The target was a DUF1934 domain-containing protein from Mogibacterium: MAKNKATLRIRNRQYEESLEPSGNAFARKLTLDDEMEMITEATVYTKENSTYITYEESEKTGMQDSRTMIKLTGDIVEVHRYGKKKKNDGMNLDLHLEKGRRELVRYRLPVGSVNIETVTHDVTHDLDEEGFGKIFAEYSMYFGDETMGSRRNKLEMTIRPE

The starting design was a 75-residue minibinder: MELRELVFEKLKERLIEEMGFSPREADRIIAVAGEILFKSPKSDFSYEEIEELIFDLGNIFWKYLGPFSDRRKNR

The site lay mainly on the target's strands. The binder's second and third helices covered a nonpolar surface including target Tyr107, Leu109, Val111 and Phe143, while its C-terminal loop reached target Ile10, Asn12 and Val79. All structures and binding outcomes were computed, and none was measured. Each variant was built on the best design so far, called the template.

The first variant combined Leu57→Gln, Tyr64→Phe and Asp70→Asn. Binder Leu57 had touched target Leu109, Val114 and Phe143, Tyr64 had hydrogen-bonded to target Tyr107, and Asp70 had formed a salt bridge with target Lys60. With these changes, predicted binding was far weaker. The hydrogen bond and salt bridge disappeared, and Gln57 retained only target Val114, probably because an amide suited this nonpolar patch poorly.

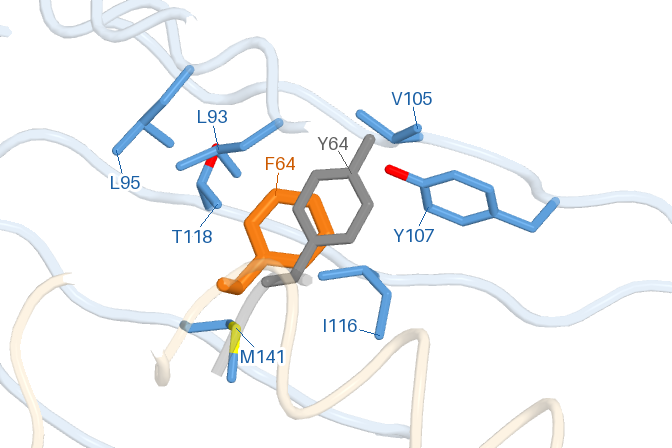
Tyr64→Phe, with the old side chain gray, the new one orange, and target residues including Tyr107, Ile116 and Met141 blue. Dashes in these pictures mark polar contacts in a single prediction; the text goes by what most predictions agree on, which may be fewer bonds.

Ala31→Glu, Leu53→Phe and Phe61→Tyr came next. Binder Ala31 had made no stable contact, while Leu53 had touched target Val111 and Phe61 target Phe143. The variant was predicted to outperform the template and replaced it. Phe53 added target Leu109, Tyr61 added target Met141, and Glu31 grazed target Met148. The larger side chains plausibly covered more nonpolar surface, although no single change could be credited.

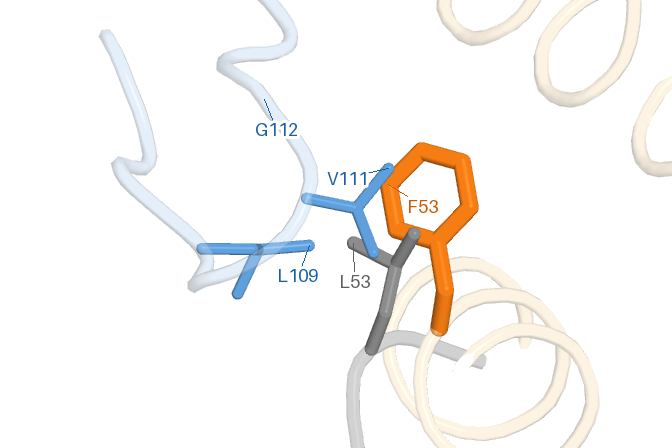
Leu53→Phe beside target Leu109, Val111 and Gly112.

Phe45→Val, Phe53→Tyr and Tyr61→Asp altered three binder rings. Both phenylalanines had rested on target Val111, and Tyr61 on target Met141 and Phe143. Relative to the template, the predicted association was greatly weakened. The binder could not be placed reliably, leaving its contacts unknown. Burying the charge of Asp61 against nonpolar residues was one possible cause.

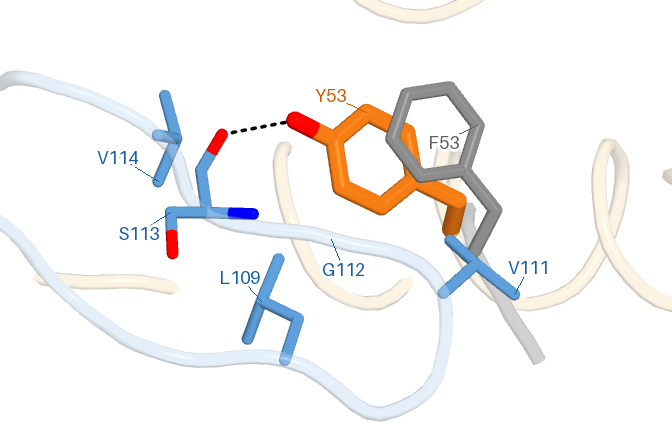
Phe53→Tyr with target Leu109, Val111 and Val114.

Another variant carried Ile29→Thr, Trp62→Tyr and Leu65→Gly. Binder Ile29 had grazed target Phe143, Trp62 had touched target Met63 and Met91, and Leu65 had leaned on target Arg151. Once these changes were made, the modelled binder held the target more loosely. Thr29 remained peripheral, Tyr62 lost target Met91 but bonded to the backbone of target Thr61, and Gly65 kept only a backbone bond to target Gln14. Reduced packing, or glycine's flexibility within a helix, may have been responsible.

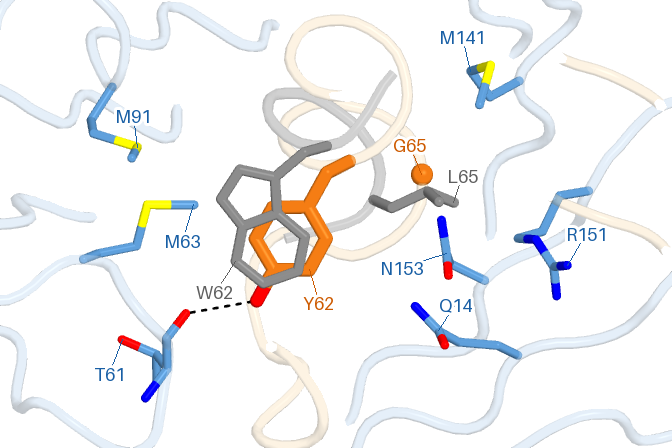
Trp62→Tyr and Leu65→Gly among target Gln14, Thr61, Met63, Met91 and Arg151.

Asp56→Tyr, Phe68→Tyr and Arg71→Gln were made together. Binder Asp56 had touched target Leu109, Arg71 target Thr61, and Phe68 target Ile10, Asn12, Val79 and Leu155. The variant was predicted to underperform the template by a wide margin. Tyr56 kept its partner and Gln71 moved to target Asp34, while Tyr68 lost target Val79 and Leu155. That nonpolar pocket probably accommodated a hydroxyl poorly.

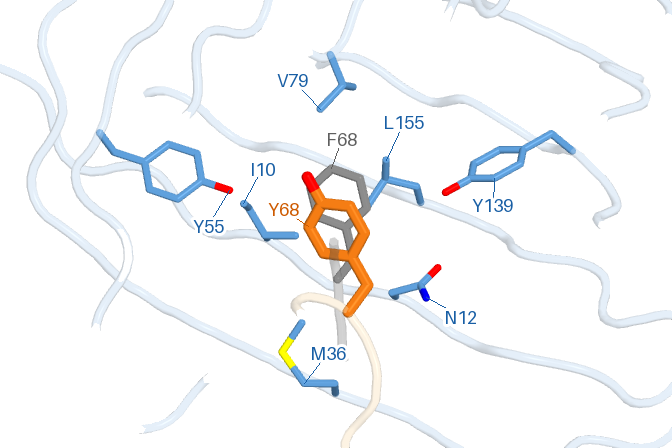
Phe68→Tyr with target Ile10, Asn12, Val79 and Leu155.

The next changes were Arg28→Thr, Leu57→Phe and Tyr64→Asn. Binder Arg28 had bonded to the backbone of target Met148, Leu57 had touched target Leu109, Val114 and Phe143, and Tyr64 had lain among target Leu93, Leu95, Tyr107 and Ile116. The computed association was much weaker than the template's. Thr28 made no lasting contact, Phe57 lost target Leu109, and Asn64 traded target Leu93, Leu95 and Tyr107 for Met141 and Phe143. A small amide presumably could not fill the ring's space.

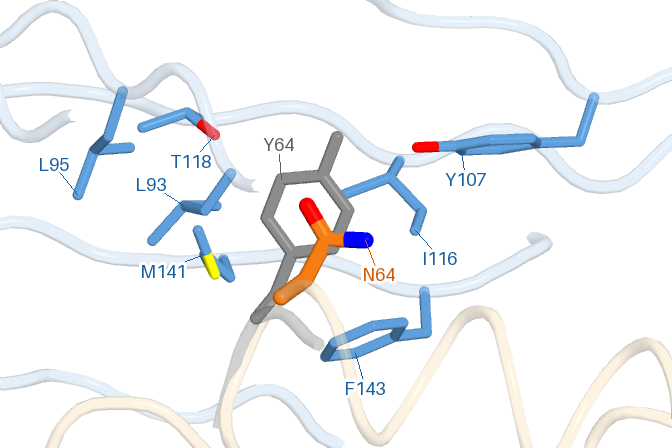
Tyr64→Asn with target Leu93, Leu95, Tyr107, Ile116 and Met141.

Glu35→Asp, Phe53→Arg and Phe68→His followed. Binder Glu35 had touched target Met148 near the like-charged Asp145, Phe53 had covered target Leu109 and Val111, and Phe68 had occupied the pocket at target Val79. With these changes, the modelled binder appeared to bind less tightly. Its pose shifted, Asp35 disengaged, Arg53 touched only target Pro110, and His68 made glancing contacts outside the pocket. Replacing two nonpolar rings with polar groups probably reduced hydrophobic burial.

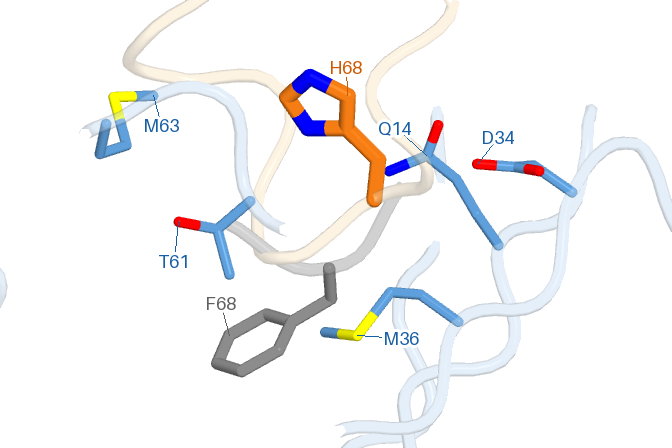
Phe68→His, with the old binder laid onto the new pose, near target Gln14, Asp34, Met36 and Thr61.

Glu35→Met was combined with Leu57→Asp and Pro67→Asp. Binder Glu35 had contacted target Met148, Leu57 the patch around target Val114, and Pro67 target Leu93 and Arg81. In the prediction, this variant fell far short of the template. No dependable pose emerged, so contacts could not explain the result, although a carboxylate at position 57 would probably be costly to bury.

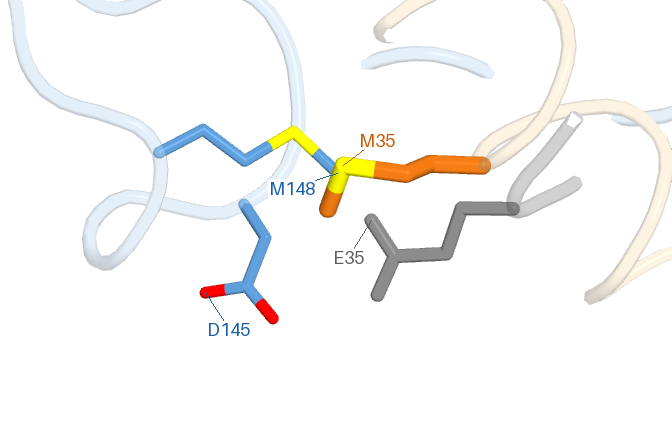
Glu35→Met, with the variant laid onto the earlier pose, beside target Asp145 and Met148.

Arg24→Ser, Glu25→Gln and Leu65→Gln were then introduced. Binder Arg24 had formed a salt bridge with target Asp33, while Glu25 had grazed target Arg151 and Leu65 had rested against it. Relative to the template, the predicted association strengthened, and all three changes were carried forward. In a shifted pose, Ser24 hydrogen-bonded to target Arg151, and binder Gln25, Gln65 and Tyr61 all bonded to target Gln14. Binder Phe68 left target Val79 and Leu155, which binder Pro67 now covered. The new polar network plausibly accounted for the gain, though no change was tested alone.

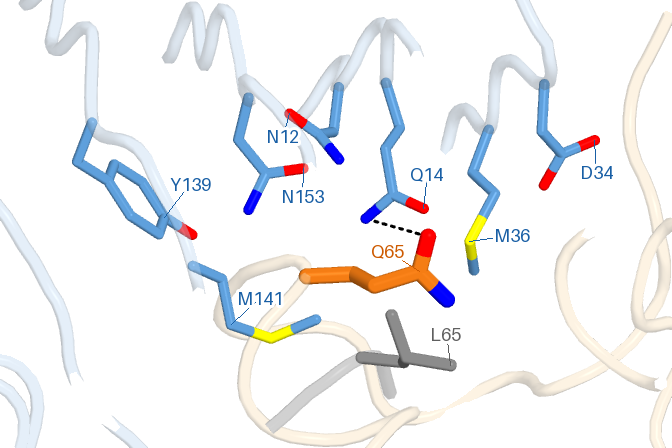
Leu65→Gln among target Asn12, Gln14, Asp34 and Met36.

The new template received Ser22→Met, Leu37→Ile and Ile60→Tyr. Binder Ser22 had bonded to target Asp33, Leu37 had touched target Val111, and Ile60 had sat among target Tyr107, Leu109, Ile116 and Phe143. Once these changes were in place, predicted binding was much looser. Met22 touched target Asp33 without the bond, Ile37 only skimmed its partner, and Tyr60 lost target Ile116 and Phe143. The ring may have been too bulky for the space isoleucine had filled.

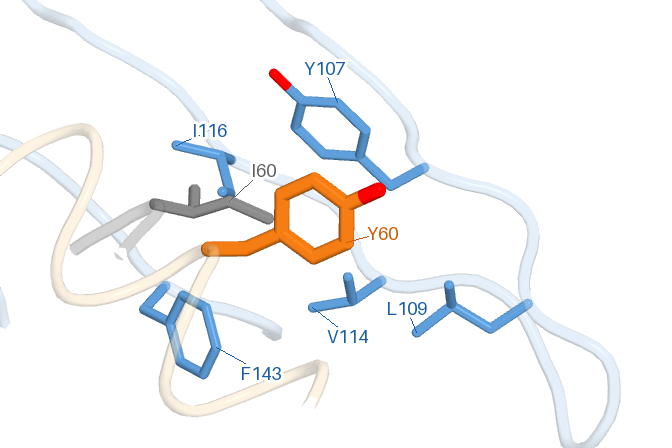
Ile60→Tyr with target Tyr107, Leu109, Ile116 and Phe143.

Glu31→Trp, Tyr61→Ile and Arg71→Met formed another variant. Binder Glu31 had touched target Met148, Tyr61 had bonded to target Gln14 and Arg151, and Arg71 had lacked a stable partner. With these changes, the binder was predicted to bind far less tightly. Trp31 kept the same partner, Met71 grazed target Thr61, and Ile61 retained only target Phe143. Binder Ser24 and Gln25 also lost hydrogen bonds, suggesting that the polar network had come apart.

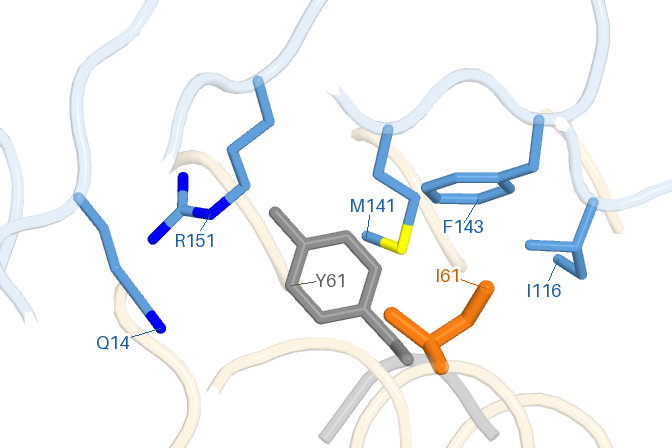
Tyr61→Ile with target Gln14, Met141, Phe143 and Arg151.

Val32→Ile accompanied Leu57→Ala and Phe68→Ala. Binder Val32 and Leu57 had both contacted target Phe143, while Phe68 had spanned target Ile10 to Asn12 and Met36 to Met38. The variant's computed performance was far below the template's. Ile32 preserved its contacts, but Ala57 scarcely reached target Phe143 and Ala68 kept only target Ile10. Methyl groups were probably too small to cover either surface.

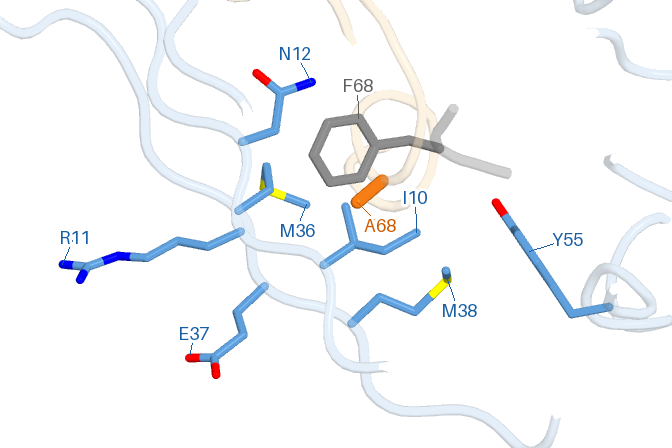
Phe68→Ala with target Ile10, Asn12, Met36 and Met38.

Ser24→Lys, Ile60→Met and Tyr61→Leu were assessed together. Binder Ser24 and Tyr61 had hydrogen-bonded to target Arg151, and Ile60 and Tyr61 had both touched target Phe143. Against the template, the predicted association weakened sharply. Lys24 formed a salt bridge with target Asp33, Met60 exchanged target Phe143 for Val114, and Leu61 merely brushed target Met141. The salt bridge apparently did not offset the lost bonds and packing.

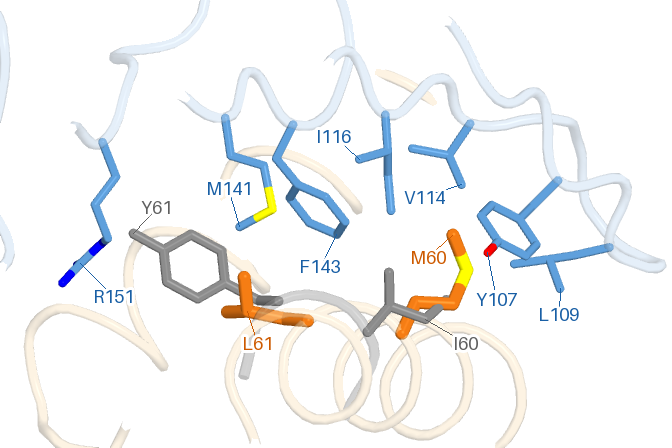
Ile60→Met and Tyr61→Leu among target Tyr107, Val114, Met141, Phe143 and Arg151.

The next variant contained Glu31→Lys, Leu57→Glu and Tyr64→Phe. Binder Glu31 had touched target Met148, Leu57 had covered target Leu109, Val114 and Phe143, and Tyr64 had bonded to target Tyr107. Once altered, the binder was expected to hold the target far more loosely. Its placement was too uncertain to assign contacts. A buried charge at position 57 and the missing hydroxyl at 64 were both plausible causes.

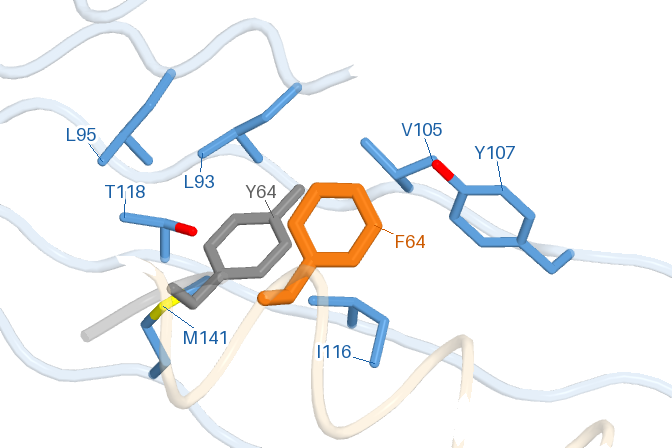
Tyr64→Phe with target Leu93, Leu95, Tyr107 and Ile116.

Asp56→Val, Lys63→Ser and Gln65→Leu all lay in the binder's third helix. Asp56 had touched target Leu109, Lys63 had bonded to target Tyr107 and the Asn92 backbone, and the Gln65 side chain had bonded to target Gln14. With these changes, modelled binding was much weaker. Val56 added target Asp89, Ser63 bonded instead to target Arg81 and Gly90, and Leu65 lay against target Gln14, Met141 and Arg151. These contacts seemingly did not replace the original side-chain hydrogen bonds.

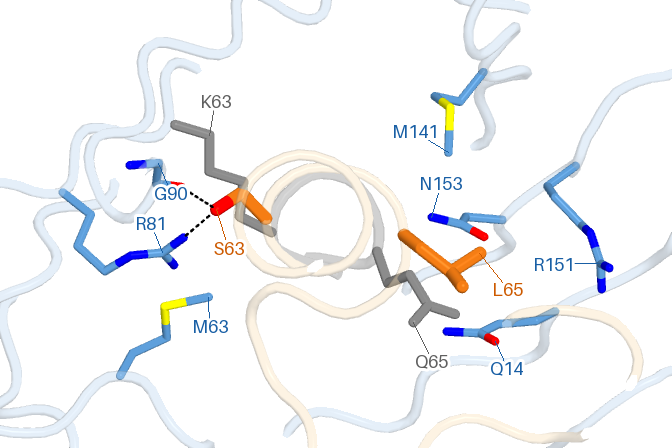
Gln65→Leu and Lys63→Ser with target Gln14, Arg81, Gly90, Met141 and Arg151.

Phe45→Ile, Glu49→Phe and Tyr61→Phe came next. Binder Phe45 and, marginally, Glu49 had touched target Val111, while Tyr61 had bonded to target Gln14 and Arg151. The variant was predicted to underperform the template. Ile45 disengaged, Phe49 met target Pro110 and Val111, and Phe61 packed against target Met141, Phe143 and Arg151 without either hydrogen bond. Removing the hydroxyl may have contributed to the loss.

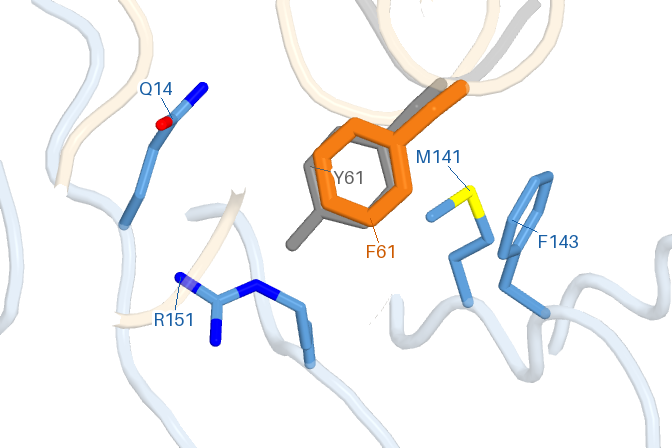
Tyr61→Phe with target Gln14, Met141, Phe143 and Arg151.

Phe45→Glu was joined by Lys63→Tyr and Phe68→His. Binder Phe45 had touched target Val111, Lys63 had bonded to target Asn92 and Tyr107, and Phe68 had covered the strands bearing target Ile10 and Met38. Relative to the template, the computed association was greatly reduced. Glu45 hardly reached its partner, Tyr63 lay on target Arg81 and Leu93 without hydrogen bonds, and His68 retained only target Met38. Polar and nonpolar losses probably added up.

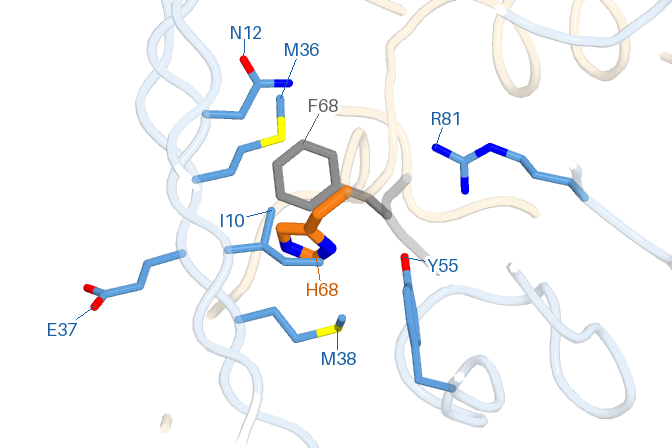
Phe68→His with target Ile10, Asn12, Met36 and Met38.

Ser24→Lys, Gln65→Asn and Ser69→Asn changed binder residues that had hydrogen-bonded to target Arg151, Gln14 and Glu57, respectively. Once these changes were made, predicted binding was looser. Lys24 and Asn69 made only faint contacts, while Asn65 touched target Met141 and bonded to target Gln14 through its backbone alone. The original bonds seemed to depend on side-chain length as well as polarity.

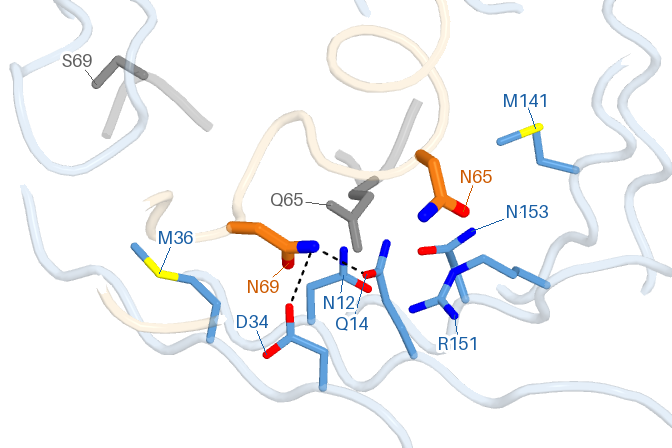
Gln65→Asn and Ser69→Asn with target Asn12, Gln14, Met36 and Met141.

Tyr61→Phe was also tested with Gln65→Met and Pro67→Ile. Binder Tyr61 and Gln65 had bonded to target Gln14, and Pro67 had sat among target Ile10, Ile70, Val79 and Leu155. With these changes, the modelled binder appeared to bind less tightly. The pose shifted, Phe61 and Met65 both lay against target Phe143 and Arg151, and Ile67 touched target Val79 and Leu93. Binder Phe68 returned to its earlier pocket, but this packing apparently did not compensate for the lost polar network.

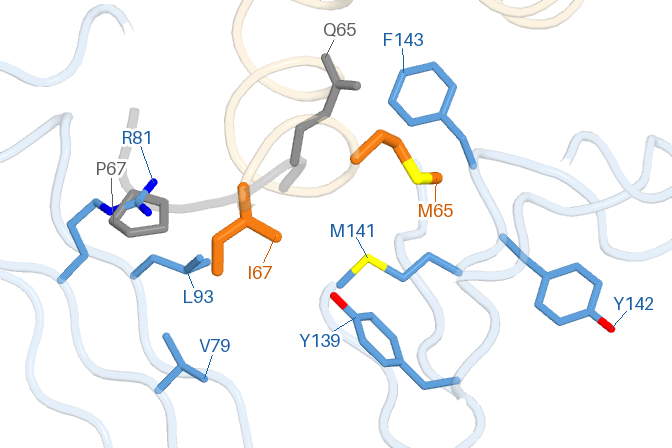
Pro67→Ile and Gln65→Met, with the old binder laid onto the new pose, near target Val79, Leu93, Met141 and Phe143.

The best design overall carried Arg24→Ser, Glu25→Gln, Ala31→Glu, Leu53→Phe, Phe61→Tyr and Leu65→Gln. It had a confidently modelled interface and was predicted to bind far better than the starting design.

Its sequence was: MELRELVFEKLKERLIEEMGFSPSQADRIIEVAGEILFKSPKSDFSYEEIEEFIFDLGNIYWKYQGPFSDRRKNR

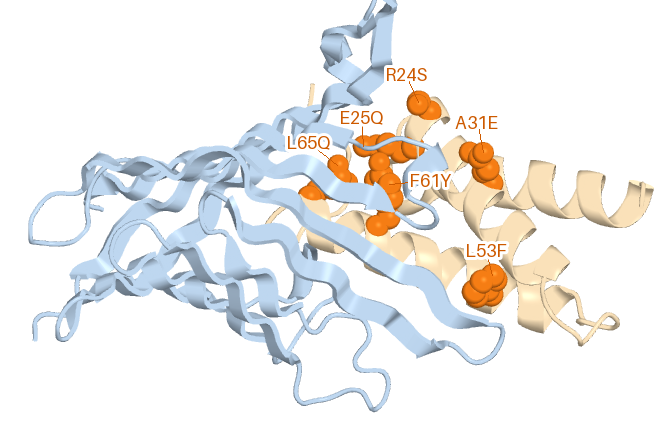
The final complex, with the target pale blue, the binder pale orange and side chains that differ from the start as orange spheres.

Because changes always came in groups, preferences at single positions remained inferences. The predictions favored a nonpolar face on the binder's third helix, with Phe53, Leu57 and Ile60 covering target Leu109, Val111, Val114 and Phe143. They favored tyrosine at binder positions 61 and 64, where the rings supplied packing and the hydroxyls could bond to target Gln14 and Arg151 (from 61) and Tyr107 (from 64). In the binder's loop, they favored Pro67 in the pocket at target Val79 and Leu155, with Phe68 across target Ile10, Met36 and Met38.

Around this core, the predictions favored polar side chains of suitable reach: binder Ser24 for target Arg151, binder Gln25 and Gln65 for target Gln14, and binder Lys63 for target Asn92 and Tyr107. They disfavored variants that put charge at binder position 53, 57 or 61, replaced Leu57 or Ile60, removed the hydroxyl of Tyr61 or Tyr64, made position 68 small or polar, or exchanged Gln65 for a shorter or nonpolar side chain.